The target is a hemerythrin-like domain-containing protein from an unclassified Sphingomonas, possibly a single domain of it.

Target sequence: MIERSTLSDEHAAILEIAGAILDIIAQPDFDVILAIKMRWRLGHALAVHLAKEDKIIYPRLKQQGNAQVADLAQRFEREMGGLSVEYQRYMVAWAGESIRADRDAFRADTRRILSLLALRVEREEAELYPMYEATGETAAVTGGHLAPPFAKSG

The binder is a 66-residue minibinder with two helices.

Starting sequence: MSKKLFKLTKKSSKKLDELFERLKKSNDDTVTIDDLDEDFIEFMGDLIEELDEFFDDFDDDDDDDD

Predicted starting complex, target first:
């Protein structure tokens, strides 16, 4: 079972790294090596976090939530579920040579991908995570569909 | 927390530390830095596939990403 507090702690760490990247790239002649290093940290943290959400959290809400919860989870997936792919494309587009060739375009695209990230974090903390927490075993017992038992193993 | 997931994330963190050590040794050579970033992108693709397989063990389907 993945606890909400673990997910929220990961959000805080991710936003801290994102903020550091924004501070770096705000400088007109920012240190490209430092930007790349921090982008590595963010990418690693995102990969682990988004895998948990996309493979466990969102499917659970769609399967075990009531109709309103399932509809919200489906809507969030449609609107924000492509972040992992978008971040991978962002990394491929901005090798260090490309960054040095056009710092302004890199800055703009980095702000774009980080605002998609910030939006997803904000909406998940405000709407999704409370529903995930409420849809836990005690909330699902009396009011939802009875799902077949499934085995959880590591 | 699953022991398998913990081992996978620890292995990936160790690989990231190796990239940082190579970066320290690069003496700011732009070709070396770009090569390291390429290695990181490949490592991230591999990690995402491993995480996908790890979580898909609870379902029977293998999905194409594209």
């Amino acid at each position: 079972m993945i606890e909400r507090s673990t997910l929220s702690d990961e959000h805080a760490a991710i936003l801290e790294i994102a903020g550091a990247i924004l501070d770096i790239i705000a400088q007109p002649d920012f240190d490209v090596i430092l930007a790349i290093k921090m982008r590595w940290r963010l990418g690693h943290a995102l990969a682990v976090h988004l895998a948990k959400e996309d493979k466990i959290i969102y499917p659970r809400l769609k399967q075990q939530g009531n109709a309103q919860v399932a509809d919200l989870a489906q809507r969030f997936e449609r609107e924000m579920g492509g972040l992992s792919v978008e971040y991978q494309r962002y990394m491929v587009a901005w090798a260090g040579e490309s960054i040095r060739a056009d710092r302004d375009a890199f800055r703009a695209d980095t702000r774009r991908i980080l605002s998609l990230l910030a939006l997803r974090v904000e909406r998940e903390e405000a709407e999704l995570y409370p529903m995930y927490e409420a849809t836990g075993e005690t909330a699902a017992v009396t009011g939802g569909h009875l799902a077949p038992p499934f085995a959880k193993s590591g | 927390m699953s022991k398998k997931l913990f081992k996978l994330t620890k292995k990936s963190s160790k690989k990231l530390d190796e990239l940082f050590e190579r970066l320290k040794k690069s003496n700011d050579d732009t070709v070396t830095i770009d090569d390291l970033d390429e290695d990181f992108i490949e490592f991230m693709g591999d990690l995402i596939e491993e995480l996908d397989e790890f979580f898909d063990d609870f379902d029977d389907d293998d999905d194409d990403d594209d």

The site is mostly helical. One stretch of the target runs from I33 to I56, mixing nonpolar residues such as W40 and V48 with the basic K37, R39, R41, K52 and K55. Another runs from Q88 through M91 and V92 to R100, with a loop at A95 and G96. All structures and outcomes here are computed predictions, and none has been checked by experiment.

## Candidate 1: F40L and I41L

Q: In the binder's second helix, F40 rests against target W40 and M91, and I41 against target M91 and V92. Should the F40L, I41L variant be considered a downgrade from the starting design?

A: Yes, a predicted downgrade, so the starting design stays. Both leucines touch target W40, but neither keeps the packing on the M91 and V92 patch. That loss may be the cost, though this pair cannot show which mutation matters more.

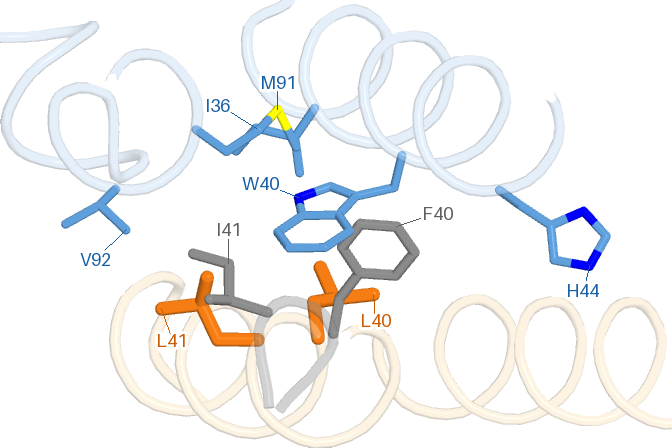
F40L and I41L near target W40, M91 and V92, with old side chains gray, new ones orange and target residues blue. In every panel, a dashed line is a polar contact in that particular model; some don't hold up in repeat predictions, and the text doesn't count them.

## Candidate 2: I33V

Q: Binder I33, early in the second helix, touches the target's own I33. Estimate whether I33V improves, impairs, or maintains binding.

A: It is predicted to improve binding, and I33V is carried forward. Valine keeps target I33 and adds target I36. Binder D28 gains a salt bridge to target K37, and binder D34 no longer sits near the like-charged target E97. The smaller side chain may let this end settle more comfortably.

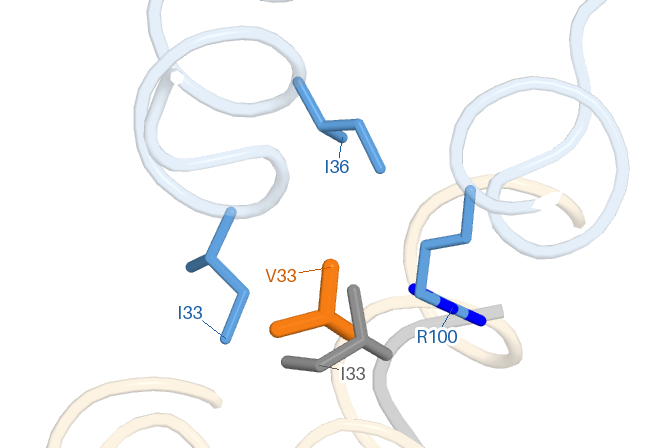
Binder mutation I33V with target I33, I36 and R100.

## Candidate 3: L5V

Q: Binder L5, in the first helix, lies against target K52. Could you advise whether L5V weakens or strengthens the binder's grip?

A: It weakens the predicted grip, and L5 stays. Valine makes no lasting target contact, and binder S12 loses its hydrogen bond to target H44. Valine is probably too short to reach the lysine's hydrocarbon stem, and its branching next to the backbone suits helices less well.

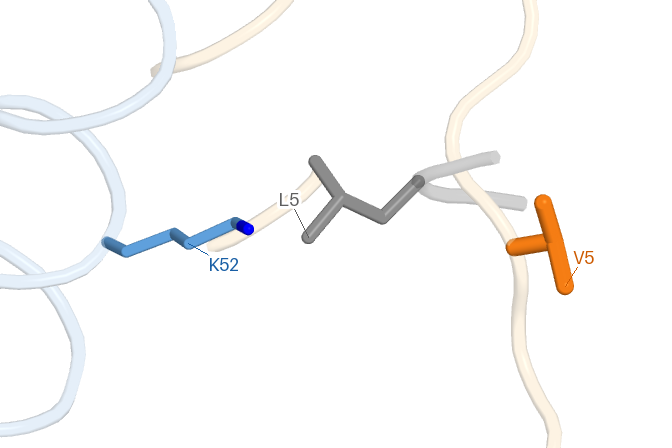
L5V beside target K52.

## Candidate 4: I41T

Q: Binder I41 covers target M91 and V92 from the second helix. Does I41T improve complementarity at the interface?

A: No, modelled binding worsens, so I41 remains. Threonine still meets target V92 but loses M91. It branches as isoleucine does, yet is shorter and carries a hydroxyl, which likely makes it a poorer cover for this nonpolar patch.

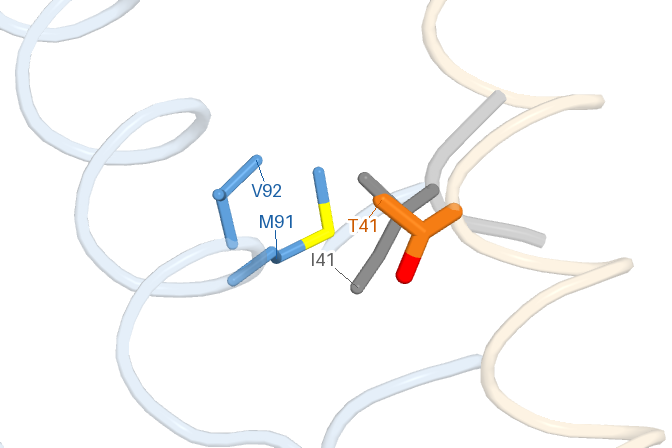
I41T with target M91 and V92.

## Candidate 5: L5T

Q: L5T puts a small polar residue in place of the first-helix leucine that leans on target K52. Quick check: gain, loss, or wash?

A: A predicted loss, and the mutation is dropped. Like valine, threonine finds no stable partner on the target. Since a polar and a nonpolar residue of similar shape both fall short, reach or helix preference is a likelier cause than polarity.

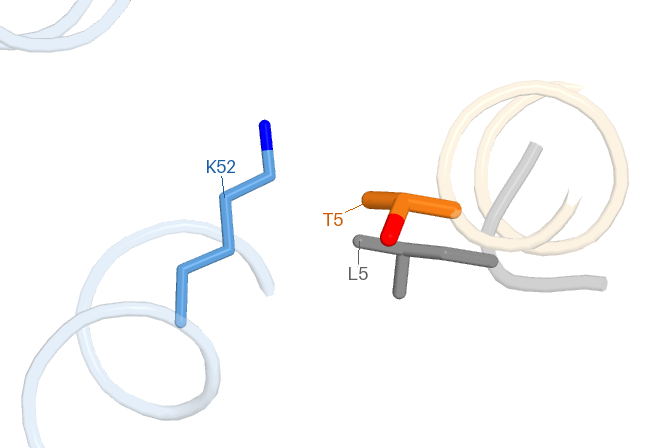
L5T beside target K52.

## Candidate 6: L23I

Q: Binder L23, late in the first helix, sits against target K37 and W40. Could you tell me whether L23I improves affinity?

A: No, predicted affinity drops sharply, and L23 is retained. Isoleucine touches the same target residues, so the contacts do not explain the size of the drop. Moving the branch toward the backbone may strain the helix or its fit.

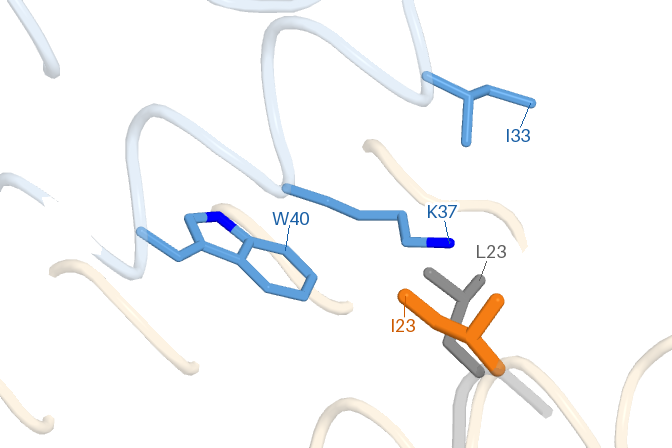
L23I with target I33, K37 and W40.

## Candidate 7: L36Y and D37N

Q: In the second helix, binder L36 touches target W40. Binder D37 lies against target I36 and W40, hydrogen-bonds to that tryptophan and forms a salt bridge with target R39. Is L36Y with D37N a downgrade from the best design so far?

A: Yes, a large predicted downgrade, and neither is kept. Tyrosine still touches target W40 and asparagine keeps the hydrogen bond, but the aspartate's packing and salt bridge disappear. So does the bridge from binder D34 to target R100. Tyrosine's bulk or those lost contacts could be responsible, and the pair cannot separate them.

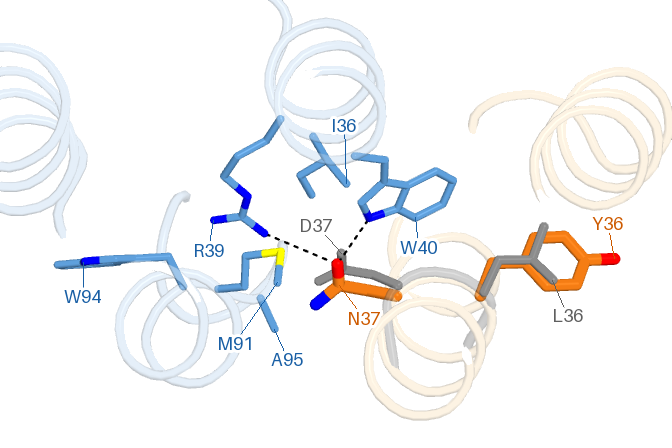
L36Y and D37N among target I36, R39, W40 and A95.

## Candidate 8: G45A

Q: Binder G45, midway along the second helix, only grazes target Q88. Estimate whether G45A improves, impairs, or maintains binding.

A: It is expected to maintain binding, and G45 stays. Alanine is also only just in contact with target Q88. It generally favors helices more than glycine does, but its methyl group seems to find little to cover here.

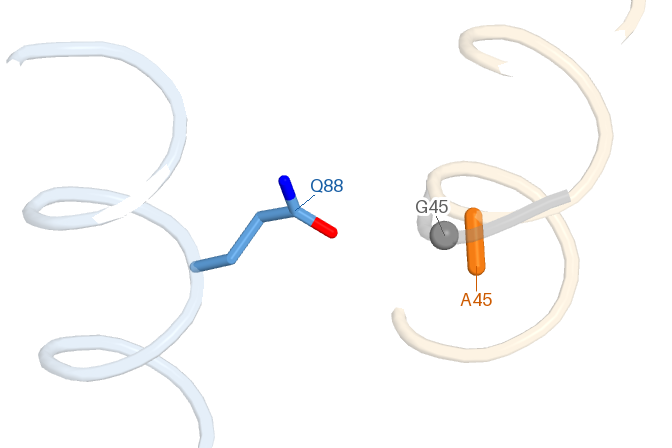
G45A beside target Q88.

## Candidate 9: I41E

Q: I41E replaces the second-helix isoleucine that contacts target M91 and V92. Could you advise whether it weakens or strengthens the grip?

A: It weakens the computed grip and is set aside. Glutamate loses target M91 and merely brushes V92. A charged group probably suits this greasy surface poorly. The leucine and threonine tried here also lost target M91, suggesting that both shape and nonpolar character matter.

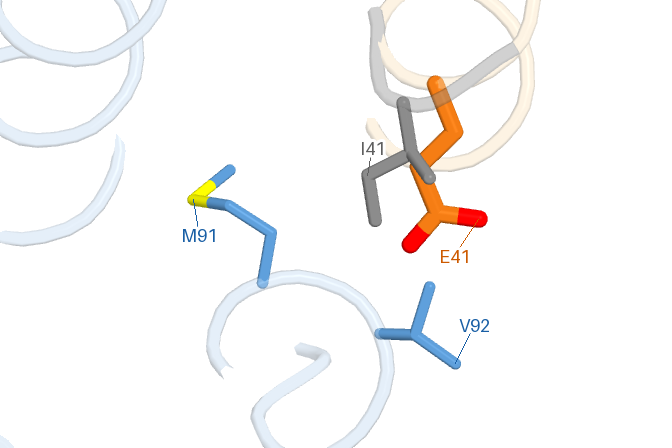
I41E with target M91 and V92.

## Candidate 10: D37S

Q: Binder D37, in the second helix, pairs with target R39, touches target I36 and W40, and hydrogen-bonds to the latter. Does D37S improve complementarity at the interface?

A: Yes, predicted binding improves, and D37S joins I33V. Serine gives up those contacts, instead nestling against target A95 and hydrogen-bonding to its backbone. Binder D34 also gains a hydrogen bond to the backbone of target E97. A small hydroxyl side chain seems to fit beside the loop, whereas the earlier asparagine stayed bonded to target W40. The salt bridge is apparently dispensable.

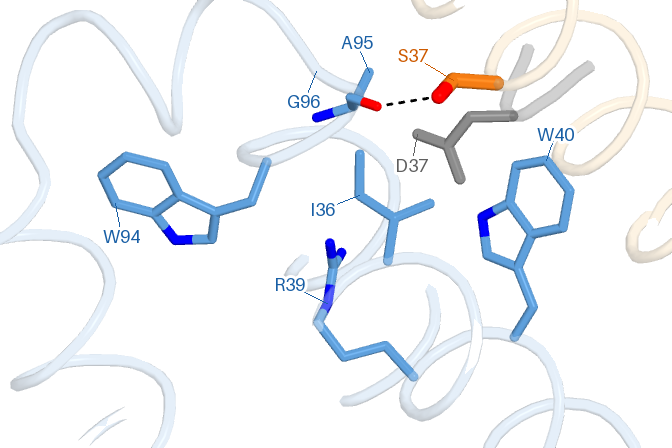
D37S with target I36, R39, W40, A95 and G96.

## Candidate 11: T9V and F40Y

Q: Binder T9, in the first helix, meets target V48, while binder F40, in the second, meets target W40 and M91. Quick check on T9V with F40Y: gain, loss, or wash?

A: A predicted gain, and both are carried forward. Valine keeps target V48, offering it a methyl in place of a hydroxyl. Tyrosine preserves the ring's packing and adds a hydrogen bond to the backbone of target W40. Either could help, and neither can be credited alone.

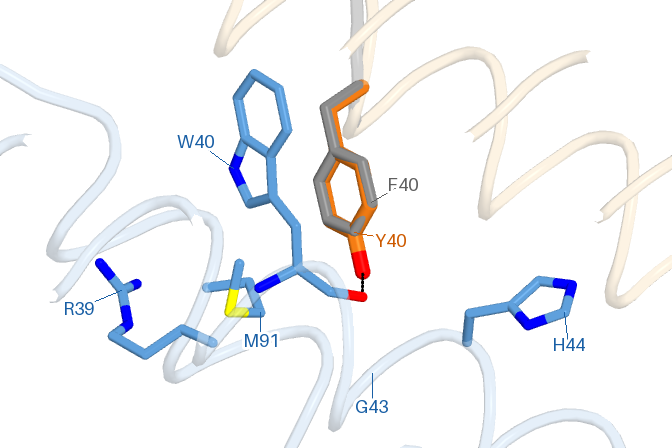
F40Y with target R39, W40, G43, H44 and M91.

## Candidate 12: I48K

Q: Binder I48, in the second helix, rests on target Q88. Could you tell me whether I48K improves affinity?

A: No, predicted affinity is about steady, so I48 stays. Lysine leaves target Q88 and just skims target S84. The original contact probably contributes little, which would explain why a charge is tolerated here.

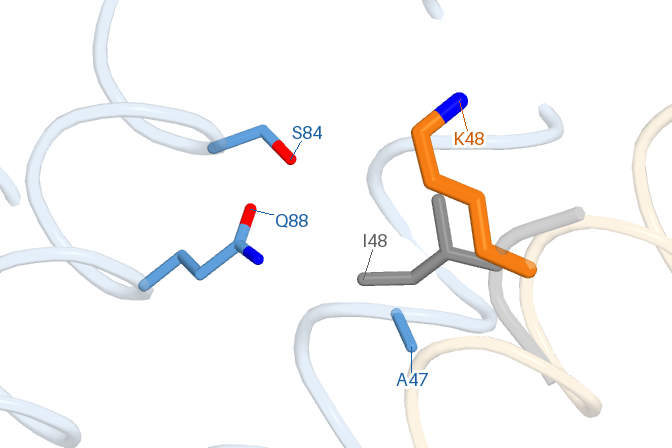
I48K with target A47, S84 and Q88.

## Candidate 13: D52A

Q: Binder D52, in the second helix, began with a salt bridge to target K55 but now only brushes it. Should D52A be considered a downgrade from the best design so far?

A: No, the prediction is essentially a lateral move, and D52 remains. Alanine makes similarly faint contact with target K55. With the bridge already gone, there was presumably little to lose.

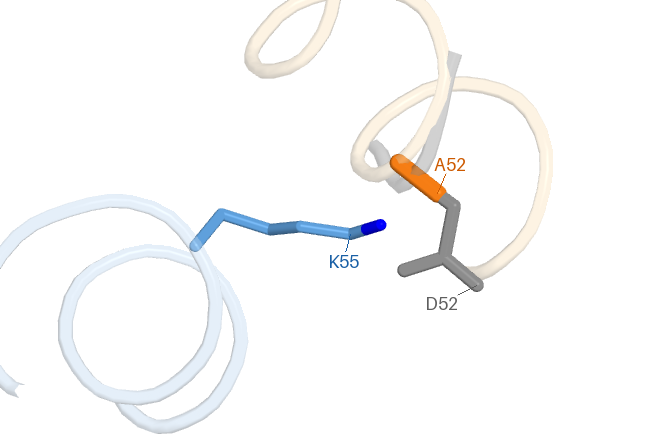
D52A beside target K55.

## Candidate 14: Y40L

Q: Binder Y40, in the second helix, lies against target W40 and M91 and hydrogen-bonds to the tryptophan's backbone. Estimate whether Y40L improves, impairs, or maintains binding.

A: It is predicted to impair binding greatly, and Y40 stays. Leucine touches target W40 but loses M91 and the hydrogen bond. Binder L19 and L23 also come off target W40, and binder S37 loses its bond to target A95. Together with the first candidate, this suggests that an aromatic ring here helps seat the surrounding interface.

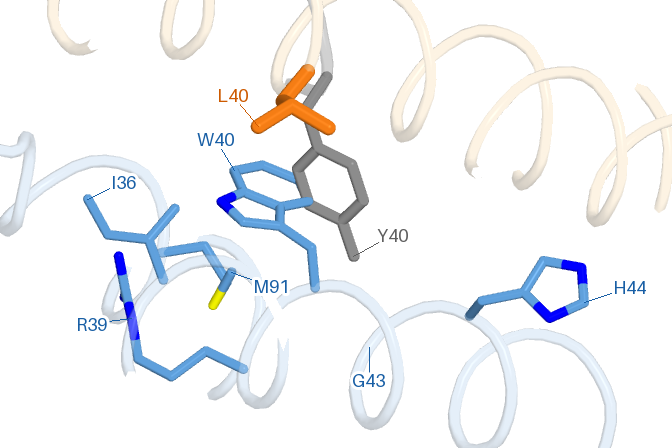
Y40L with target R39, W40, H44 and M91.

## Candidate 15: N27D

Q: Binder N27, at the end of the first helix, has no persistent target contact. Could you advise whether N27D weakens or strengthens the grip?

A: Neither, the modelled grip is essentially unchanged, and N27 is kept. Aspartate finds no regular partner either. An extra negative charge at this spot seems to offer little, even though the site is rich in basic residues.

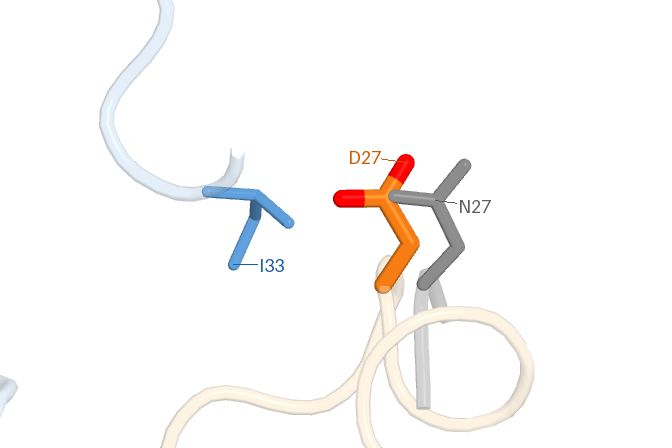
N27D shown with target I33.

## Candidate 16: M1L and L5Y

Q: In the best design so far, binder M1, at the chain's tip, and L5, in the first helix, each only graze target K52. Do M1L and L5Y together improve complementarity?

A: No, predicted binding is about the same, and neither is adopted. The new leucine contacts target I2 and K52, while tyrosine lightly touches target V48 and K52. Tyrosine may be tolerated because it is longer than valine or threonine and lacks their early branch, though M1L could be masking a cost.

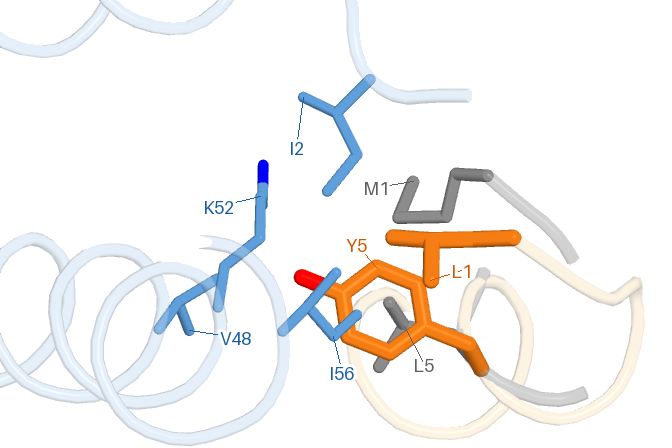
M1L and L5Y with target I2, V48, K52 and I56, the old binder laid onto the new pose.

## What this target wants

The best design overall carries T9V, I33V, D37S and F40Y. It is predicted to bind far better than the start, and its interface is modelled with confidence.

Final sequence: MSKKLFKLVKKSSKKLDELFERLKKSNDDTVTVDDLSEDYIEFMGDLIEELDEFFDDFDDDDDDDD

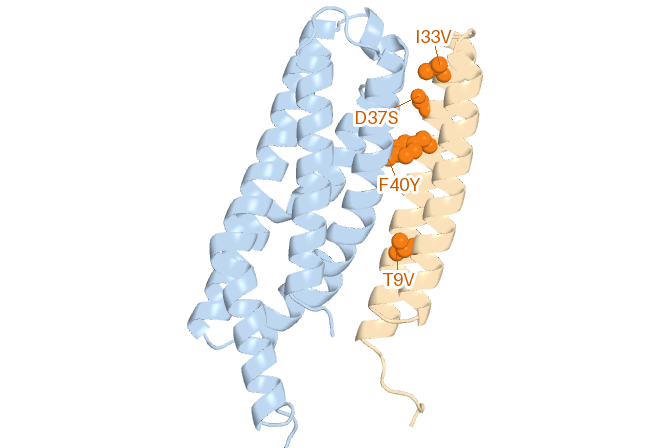
The whole final complex, with the target pale blue, the binder pale orange and side chains that differ from the start as orange spheres.

The predictions favor a nonpolar core around target W40, built from binder L19, F20, L23 and an aromatic residue at 40. Tyrosine there adds a backbone hydrogen bond and fares best, in combination with binder V9 against target V48. They also favor leucine at binder position 23, valine at 33, serine at 37 beside the target's loop, and isoleucine at 41 against target V92.

Other modelled contacts come from positions never varied. Binder S12, L16, F43 and M44 surround target H44. Binder L51, F55 and F58 cover the target from A47 to I56, and binder D56 forms a salt bridge with target K55.

On the binder, the predictions disfavor leucine at 40, isoleucine at 23, threonine or glutamate at 41, valine or threonine at 5, and L36Y combined with D37N. The mutations tried at 27, 45, 48 and 52, and M1L with L5Y, make little predicted difference.